The target is a bacterial Dabb family protein.

Target sequence: MVKHIVMWKHGDNFTKDEKKEHAKIIKESLEALKDKVPGVISIKVITEPLPSGSGDADLILDSSFESVEALNNYQVHPEHVKAATFVRSVVKDRKCIDYYE

Starting binder sequence: MSEEEREERRRRKNHRLFIAFNRYAMRQMDKMMKAKSVEEAERIYRKIYRKMRRLFRENRFRERHKRILRTMVRAAREMVRKMEAAEEAAASQ

Structure prediction before any mutation:
């Protein structure tokens, strides 16, 4: 099983309300991919990390895949491309960690 | 109305248009994935492209937002390209 963990910050020059709207869209669109893309075990988007954290992330993707092949196919899948295009338009400072579990 | 207020009004309008275009493009790409021919998919792609061009003509988007909208349109074009390649492969059988 492959874990795919991604963190972002909200992009610059958005209001608080715009950021809330973006987070809702991101969560809904990414979590829906579980039902649309083969080889996804789980997808969860965290939009409000606890304030006791380091404060390095505004949005967290916590996902898992059957294999590295499944993760690679997910990242190029048309449904993922649609969701990822919006995400990139409204976030910054993407950090990604992949590992076997 | 101050310059700051005019700029904020334009900014809010452009954000609403940006969100609306994203929804429209997603709906059209869903239709494209269900298209029964490359010709139908191409027609849908052209509608998305023309909508983007109209938005750029009628509104002052920042270059960052223009680039992002173009990227979404490129994703739609890539869907058509994949359908074309699949048809060519099948025809060579």
């Amino acid at each position: 099983m492959v874990k795919h963990i991604v963190m972002w910050k909200h992009g610059d020059n958005f209001t608080k309300d715009e950021k809330k709207e973006h987070a809702k869209i991101i969560k809904e669109s990414l979590e829906a991919l579980k039902d649309k893309v083969p080889g996804v075990i789980s997808i969860k988007v965290i939009t409000e990390p606890l304030p006791s954290g380091s404060g390095d992330a505004d949005l967290i993707l916590d996902s898992s895949f059957e294999s590295v092949e499944a993760l690679n196919n997910y990242q190029v899948h048309p449904e993922h491309v649609k969701a990822a295009t919006f995400v990139r338009s409204v976030v910054k400072d993407r950090k990604c960690i992949d590992y076997y579990e | 109305m101050s310059e700051e207020e005019r700029e904020e009004r334009r900014r809010r309008k452009n954000h609403r248009l940006f969100i609306a275009f994203n929804r429209y493009a997603m709906r059209q790409m869903d239709k494209m994935m269900k298209a029964k021919s490359v010709e139908e998919a191409e027609r849908i792609y052209r509608k998305i492209y023309r909508k983007m061009r109209r938005l750029f003509r009628e509104n002052r988007f920042r270059e960052r937002h223009k680039r992002i909208l173009r990227t979404m349109v490129r994703a739609a074009r890539e869907m058509v390209r994949k359908m074309e390649a699949a048809e060519e492969a099948a025809a060579s059988q």

All structures and effects on binding described here come from computation, and none has been measured.

## Variant 1: Met29Leu/Asp30Gln

The binder substitutions Met29Leu/Asp30Gln, both in helix 1, have a strongly negative predicted effect. In the starting design, Met29 rests against target Lys82, and Asp30 forms a salt bridge with the same lysine while lying near the like-charged target Glu79. The variant cannot be placed reliably on the target. Loss of the salt bridge is a plausible cause, although the branched leucine may also contribute. The starting sequence remains the working design.

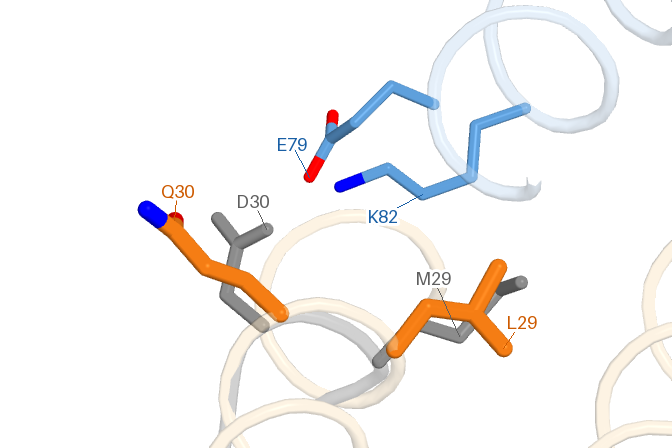
Met29Leu/Asp30Gln is overlaid on the earlier design's pose near target Glu79 and Lys82, with old side chains gray, new ones orange and target residues blue. Dashes in these pictures mark polar contacts in a single prediction; the description keeps to bonds found in a majority of the models.

## Variant 2: His15Phe

His15Phe, in helix 1, gives much lower predicted affinity and is not kept. His15 lies against target Phe14, Glu18 and His22 and hydrogen-bonds to the last of these, whereas the variant has no dependable binding mode. Phenylalanine preserves a flat ring but lacks the ring nitrogens, which suggests that the polar contact helps anchor this design.

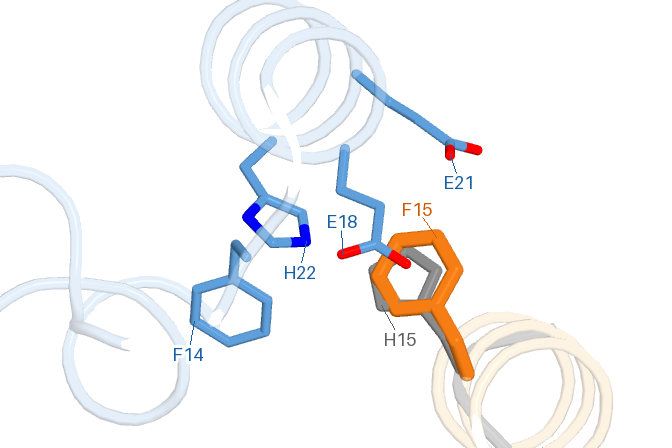
His15Phe is overlaid on the earlier pose beside target Phe14, Glu18, Glu21 and His22.

## Variant 3: Arg11Glu/Asp30Ile

With Arg11Glu/Asp30Ile, predicted affinity is far lower, and the working design is unchanged. Arg11, in helix 1, forms a salt bridge with target Glu18 and a hydrogen bond to the backbone of target Asn13. Glutamate reverses its charge, while isoleucine at position 30 removes the acidic partner of target Lys82. The variant's position on the target is uncertain, and either substitution could be responsible.

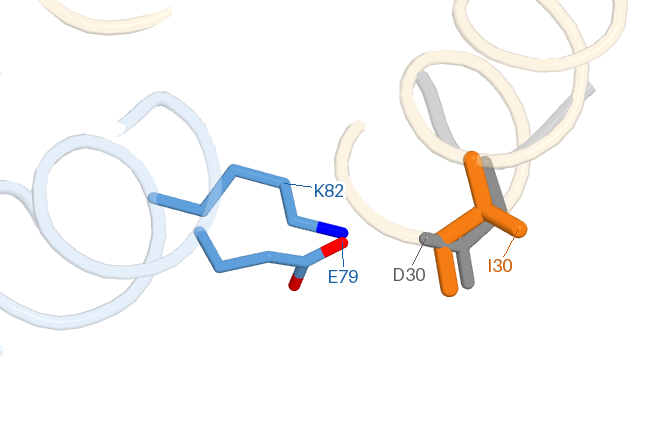
Asp30Ile is superimposed on the earlier pose next to target Glu79 and Lys82.

## Variant 4: Met26Leu

The predicted effect of Met26Leu, in helix 1, is negative, so methionine stays. Met26 only grazes target Lys82, yet the leucine variant has no well-defined placement. Leucine is shorter and branched and may fit less readily, but so faint an original contact does not explain the result.

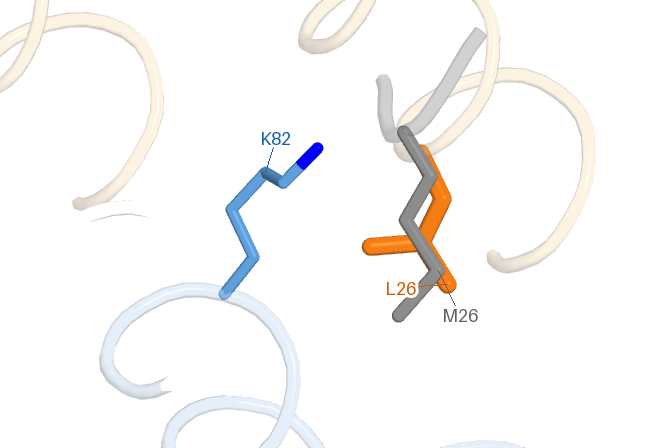
Met26Leu is shown with target Lys82.

## Variant 5: Asp30Ala

Asp30Ala lowers predicted affinity and is set aside. Alanine removes both the attraction to target Lys82 and the possible repulsion from target Glu79, and no reliable complex emerges. Because this substitution is made alone, it suggests that the salt bridge is worth more than the nearby like charge costs. The losses in the pairs containing glutamine or isoleucine at this position agree with that reading.

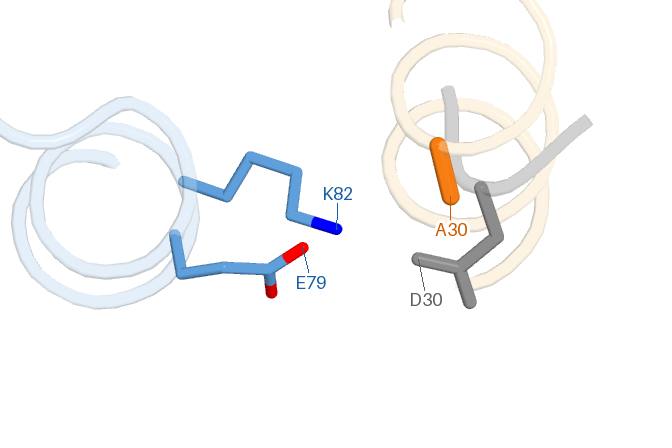
Asp30Ala appears beside target Glu79 and Lys82.

## Variant 6: Met72Thr

Met72Thr, in helix 3, gives much higher predicted affinity and enters the working design. Met72 sits against target Thr85, which the shorter threonine only brushes. Elsewhere, binder Met26 settles against target Lys82 and binder Ala75 against target Thr85, while Arg11 loses its hydrogen bond to the target Asn13 backbone. Since threonine itself makes little contact, the gain may reflect a change in how this particular design sits on the target helix.

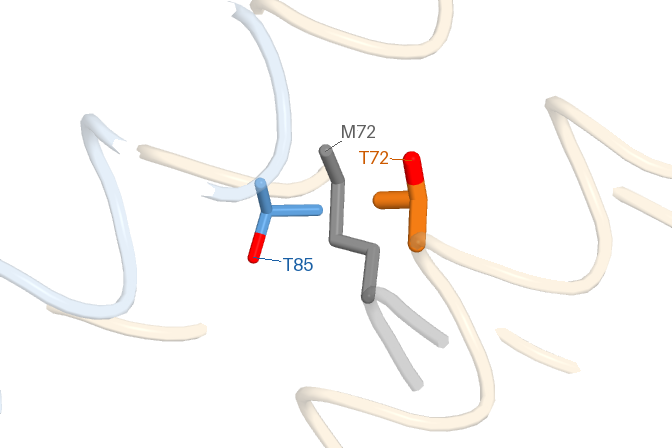
Met72Thr is drawn with target Thr85.

## Variant 7: Phe18Arg/Thr71Asn

For Phe18Arg/Thr71Asn, the predicted effect is strongly negative, and the pair is dropped. Phe18, in helix 1, contacts the nonpolar target residues Phe86 and Val90, while Thr71, in helix 3, scarcely reaches target Thr85. The variant yields no trustworthy binding geometry. Placing a charged arginine against a hydrophobic patch is the likely difficulty, though this pair alone cannot separate the two substitutions.

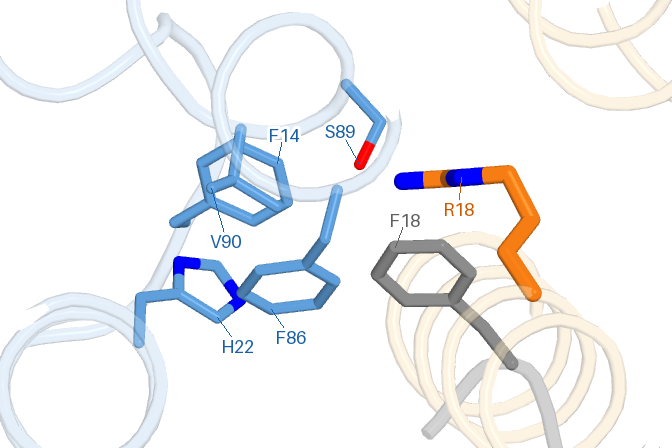
Phe18Arg is shown among target Phe14, His22, Phe86, Ser89 and Val90.

## Variant 8: Arg64Pro/Thr71Asn

Arg64Pro/Thr71Asn has a positive predicted effect, and both helix 3 substitutions are carried forward. Arg64 lightly contacts target Asp12 and Asn13, and proline extends this light contact to target Phe14 in the same loop. Asn71, like threonine, only skims target Thr85. Proline restricts the backbone and is often tolerated near the start of a helix, but these small contact changes do not establish the source of the gain. The presence of Asn71 here does point to Phe18Arg as the main liability in variant 7.

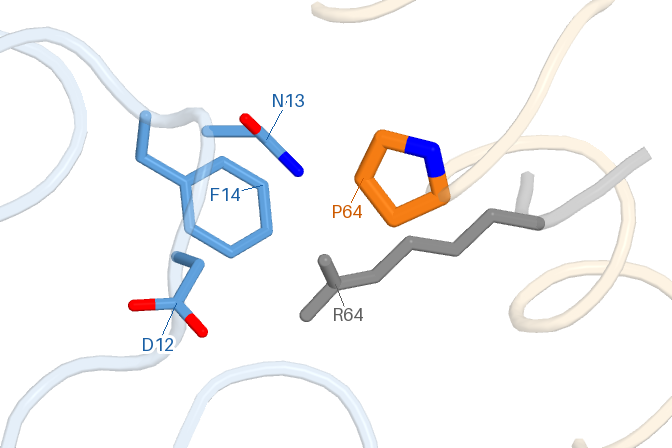
Arg64Pro is shown by target Asp12, Asn13 and Phe14.

## Variant 9: Ile19His/Met26Trp

Predicted affinity is far lower with Ile19His/Met26Trp, and neither helix 1 substitution is retained. In the working design, Ile19 lies against target Glu21 and Phe86, and Met26 against target Lys82. The variant cannot be positioned with confidence. Histidine brings polarity to a partly hydrophobic contact and tryptophan adds considerable bulk, so either could disturb the fit.

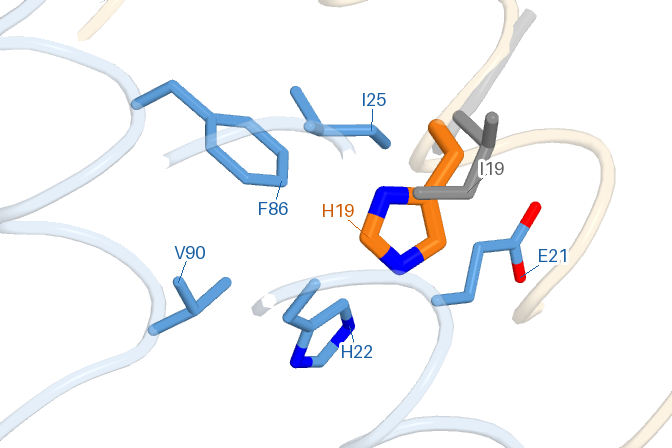
Ile19His is overlaid on the earlier pose with target Glu21, His22, Ile25, Phe86 and Val90.

## Variant 10: Thr72Met

The reversion Thr72Met leaves predicted affinity essentially unchanged, and Thr72 is kept. Threonine makes marginal contact with target Thr85, and methionine makes similarly faint contacts with target Thr85, Phe86 and Ser89. The large benefit in variant 6 therefore appears to depend on the surrounding sequence: with Pro64 and Asn71 present, either side chain serves.

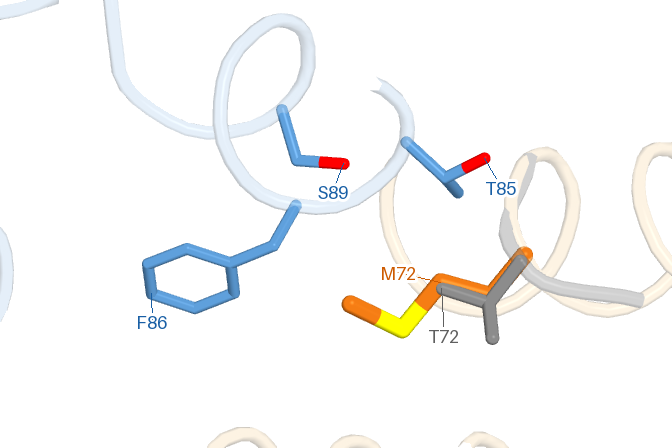
Thr72Met appears with target Thr85, Phe86 and Ser89.

## Variant 11: Met79Tyr

Met79Tyr, in helix 3, has a neutral predicted effect and is not adopted. Both side chains rest on target Pro78. The proline ring offers a nonpolar surface that a flexible thioether and an aromatic ring apparently cover about equally well.

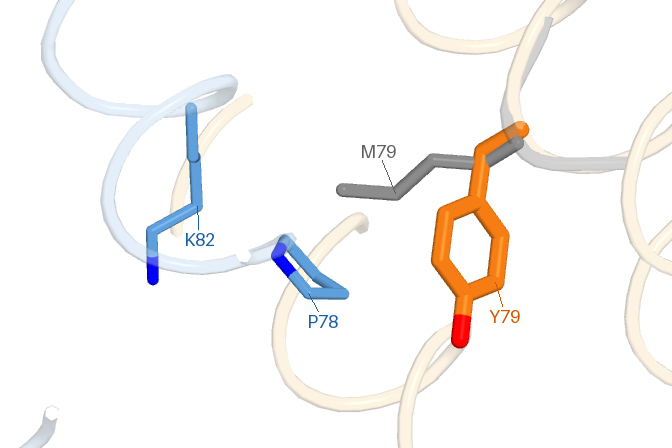
Met79Tyr is drawn beside target Pro78 and Lys82.

## Variant 12: Arg23Tyr

With Arg23Tyr, in helix 1, predicted affinity is about the same, and arginine remains. Arg23 has no persistent contact with the target, whereas tyrosine reaches target Ile25. The added contact may be too peripheral to matter, and it illustrates that touching more of the target need not improve the prediction.

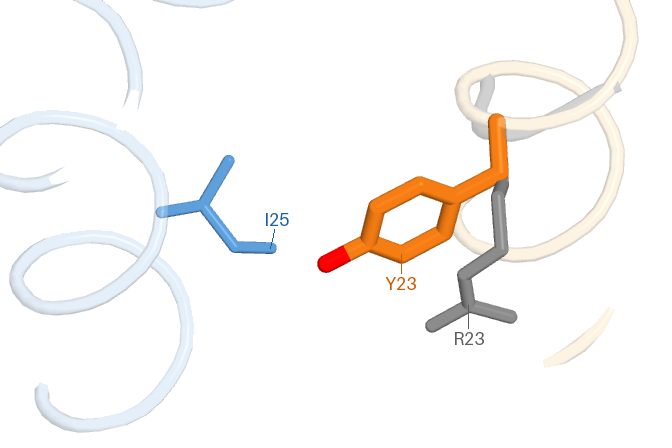
Arg23Tyr is shown with target Ile25.

## Variant 13: Phe18Ala/Ala75Thr

Phe18Ala/Ala75Thr has a strongly positive predicted effect and becomes the working design. Alanine at position 18 gives up the contacts of phenylalanine with target Phe86 and Val90. In helix 3, Thr75 keeps the contact of alanine with target Thr85 and adds a hydrogen bond to it. Binder Arg11 regains its bond to the target Asn13 backbone and meets target Thr15, while target Phe14 loses contact with binder His15 and gains it with binder His65.

Threonine suits a threonine partner, since each offers both a hydroxyl and a methyl group. Removing the bulky phenyl ring may also let the binder settle differently against the target loop. Neither substitution is examined alone, so the gain belongs to the pair.

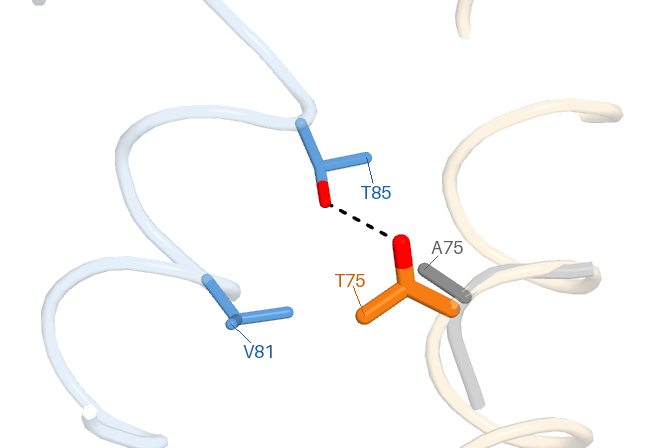
Ala75Thr is shown next to target Val81 and Thr85.

## Variant 14: Met33Gln/Ile68Gly

Met33Gln/Ile68Gly lowers predicted affinity sharply and is discarded. Met33, in helix 1, spans target Pro78, Glu79 and Lys82, of which glutamine retains only Pro78. Ile68, in helix 3, covers target Phe86, Ser89 and Val90, whereas glycine hardly reaches Ser89. Binder Arg67 also loses its hydrogen bond to the target Ser89 backbone. Reduced nonpolar packing at both sites probably underlies the loss, and glycine may also loosen the helix, but the share of each substitution is unknown.

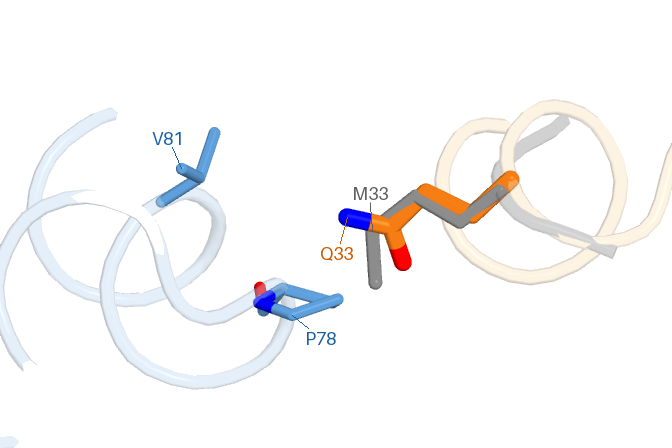
Met33Gln is shown near target Pro78 and Val81, with the old binder overlaid on the new pose.

## Variant 15: Arg11Val

Arg11Val makes no appreciable difference to predicted affinity, and Arg11 stays. Arginine hydrogen-bonds to the target Asn13 backbone, lies against target Thr15 and pairs with target Glu18, while valine keeps only a glancing contact with that glutamate. The contacts do not account for the neutral result. Exposed polar interactions may contribute little net energy because water competes for the same groups.

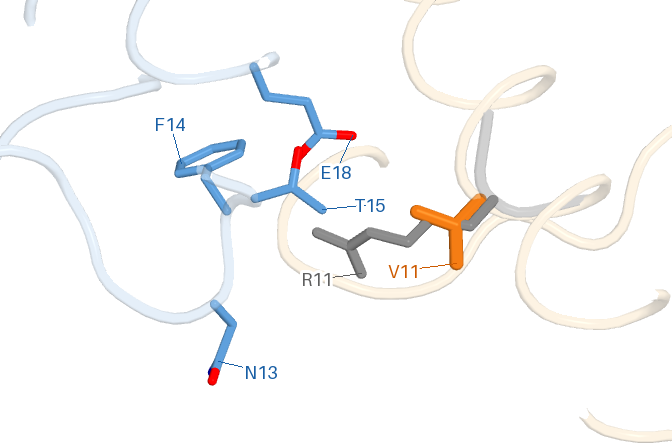
Arg11Val appears with target Asn13, Phe14, Thr15 and Glu18.

## Variant 16: His15Phe/Arg62Ser

The predicted effect of His15Phe/Arg62Ser is negative, leaving the working design as it is. His15 contacts target Glu18 and His22 and hydrogen-bonds to the latter. Phenylalanine touches both and also target Glu21, but the hydrogen bond disappears, as does the contact of binder His65 with target Phe14. Position 62, in a binder loop, has no lasting target contact with either residue. Together with variant 2, this makes His15Phe the likelier cause.

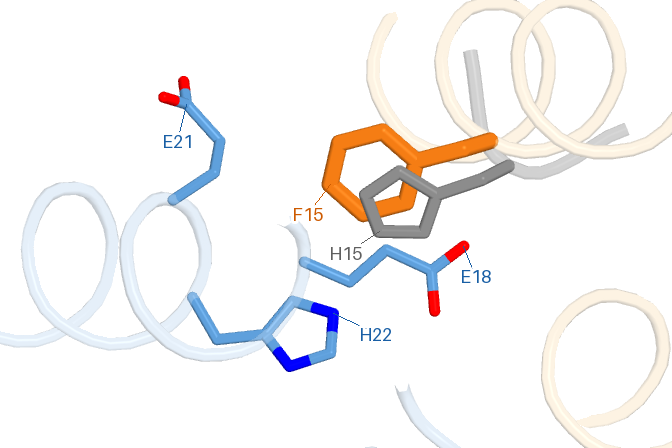
His15Phe, from the pair with Arg62Ser, is shown with target Glu18, Glu21 and His22.

## Variant 17: His15Phe/Ala25Trp

Predicted affinity holds roughly level with His15Phe/Ala25Trp, which is not carried forward. Phe15 contacts target Glu18 and Glu21 but loses the histidine's interactions with target His22. In helix 1, Ala25 makes no consistent target contact, whereas tryptophan reaches target Lys82 and Thr85. Binder Arg11 parts from target Thr15, and binder Met79 from target Lys82. The new tryptophan contacts may offset a cost at position 15, although Ala25Trp is not assessed by itself.

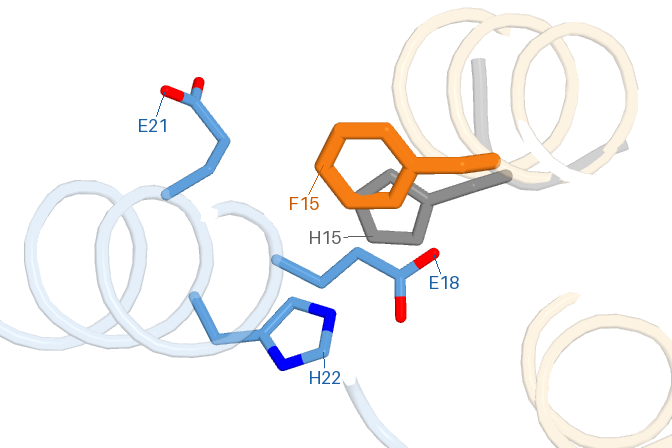
His15Phe, from the pair with Ala25Trp, is drawn beside target Glu18, Glu21 and His22.

## Variant 18: Pro64Asn

Pro64Asn is neutral in its predicted effect, so proline is retained. In the working design, Pro64 now rests against target Asn13 and Phe14. Asparagine keeps the contact with target Phe14 and hydrogen-bonds to the target Asn13 backbone, apparently exchanging one interaction for another of similar value. The rigidity of proline thus seems dispensable here.

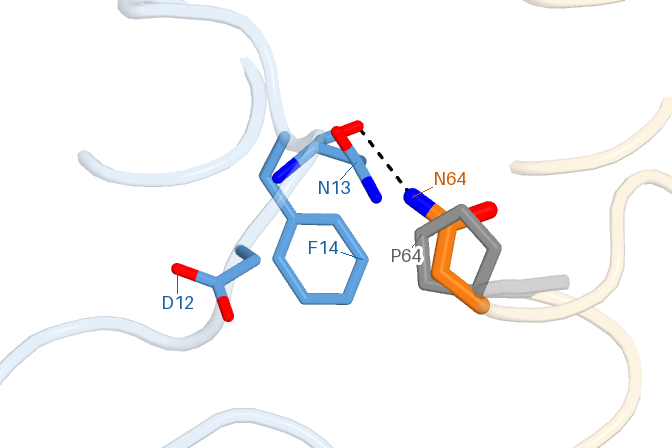
Pro64Asn is shown with target Asp12, Asn13 and Phe14.

## Final design and target preferences

The best design overall is variant 13, which differs from the start by Phe18Ala/Arg64Pro/Thr71Asn/Met72Thr/Ala75Thr. Its predicted affinity is much higher than that of the start, and its interface is modelled with confidence.

Final binder sequence: MSEEEREERRRRKNHRLAIAFNRYAMRQMDKMMKAKSVEEAERIYRKIYRKMRRLFRENRFREPHKRILRNTVRTAREMVRKMEAAEEAAASQ

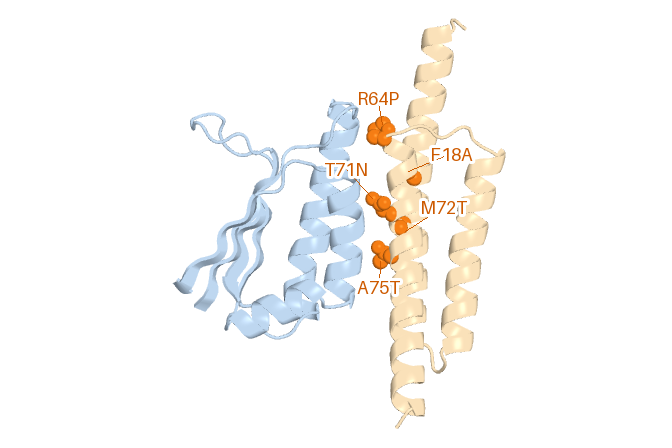
The final complex is shown with the target pale blue, the binder pale orange and the side chains that differ from the start as orange spheres.

The predictions favor a binder that lays nonpolar side chains from helices 1 and 3 across the target's helical surface. Binder Ile19 and Ile68 cover the patch formed by target Ile25, Phe86 and Val90, with binder Asn22 also meeting Phe86. Flexible methionines at binder positions 26, 29, 33 and 79 surround target Lys82, and the last two also reach target Pro78.

Around this packing, the favored polar residues are an aspartate at binder position 30 to pair with target Lys82 and a histidine at 15 to hydrogen-bond with target His22. Threonine at 75, bonded to target Thr85, is favored in combination with alanine at 18. Binder His65 bonds to target Glu18, and binder Arg67 and Asn71 to target Ser89, though their separate contributions are unknown. In the backgrounds examined, the binder tolerates Val11, Tyr23, Asn64, Met72 or Tyr79 without predicted gain.

The predictions argue against removing the charge at binder position 30, placing leucine at 26, or introducing phenylalanine at 15 on its own. On the less direct evidence of paired substitutions, they also disfavor an acid at 11, arginine at 18, histidine at 19 with tryptophan at 26, and giving up the nonpolar side chains at 33 and 68.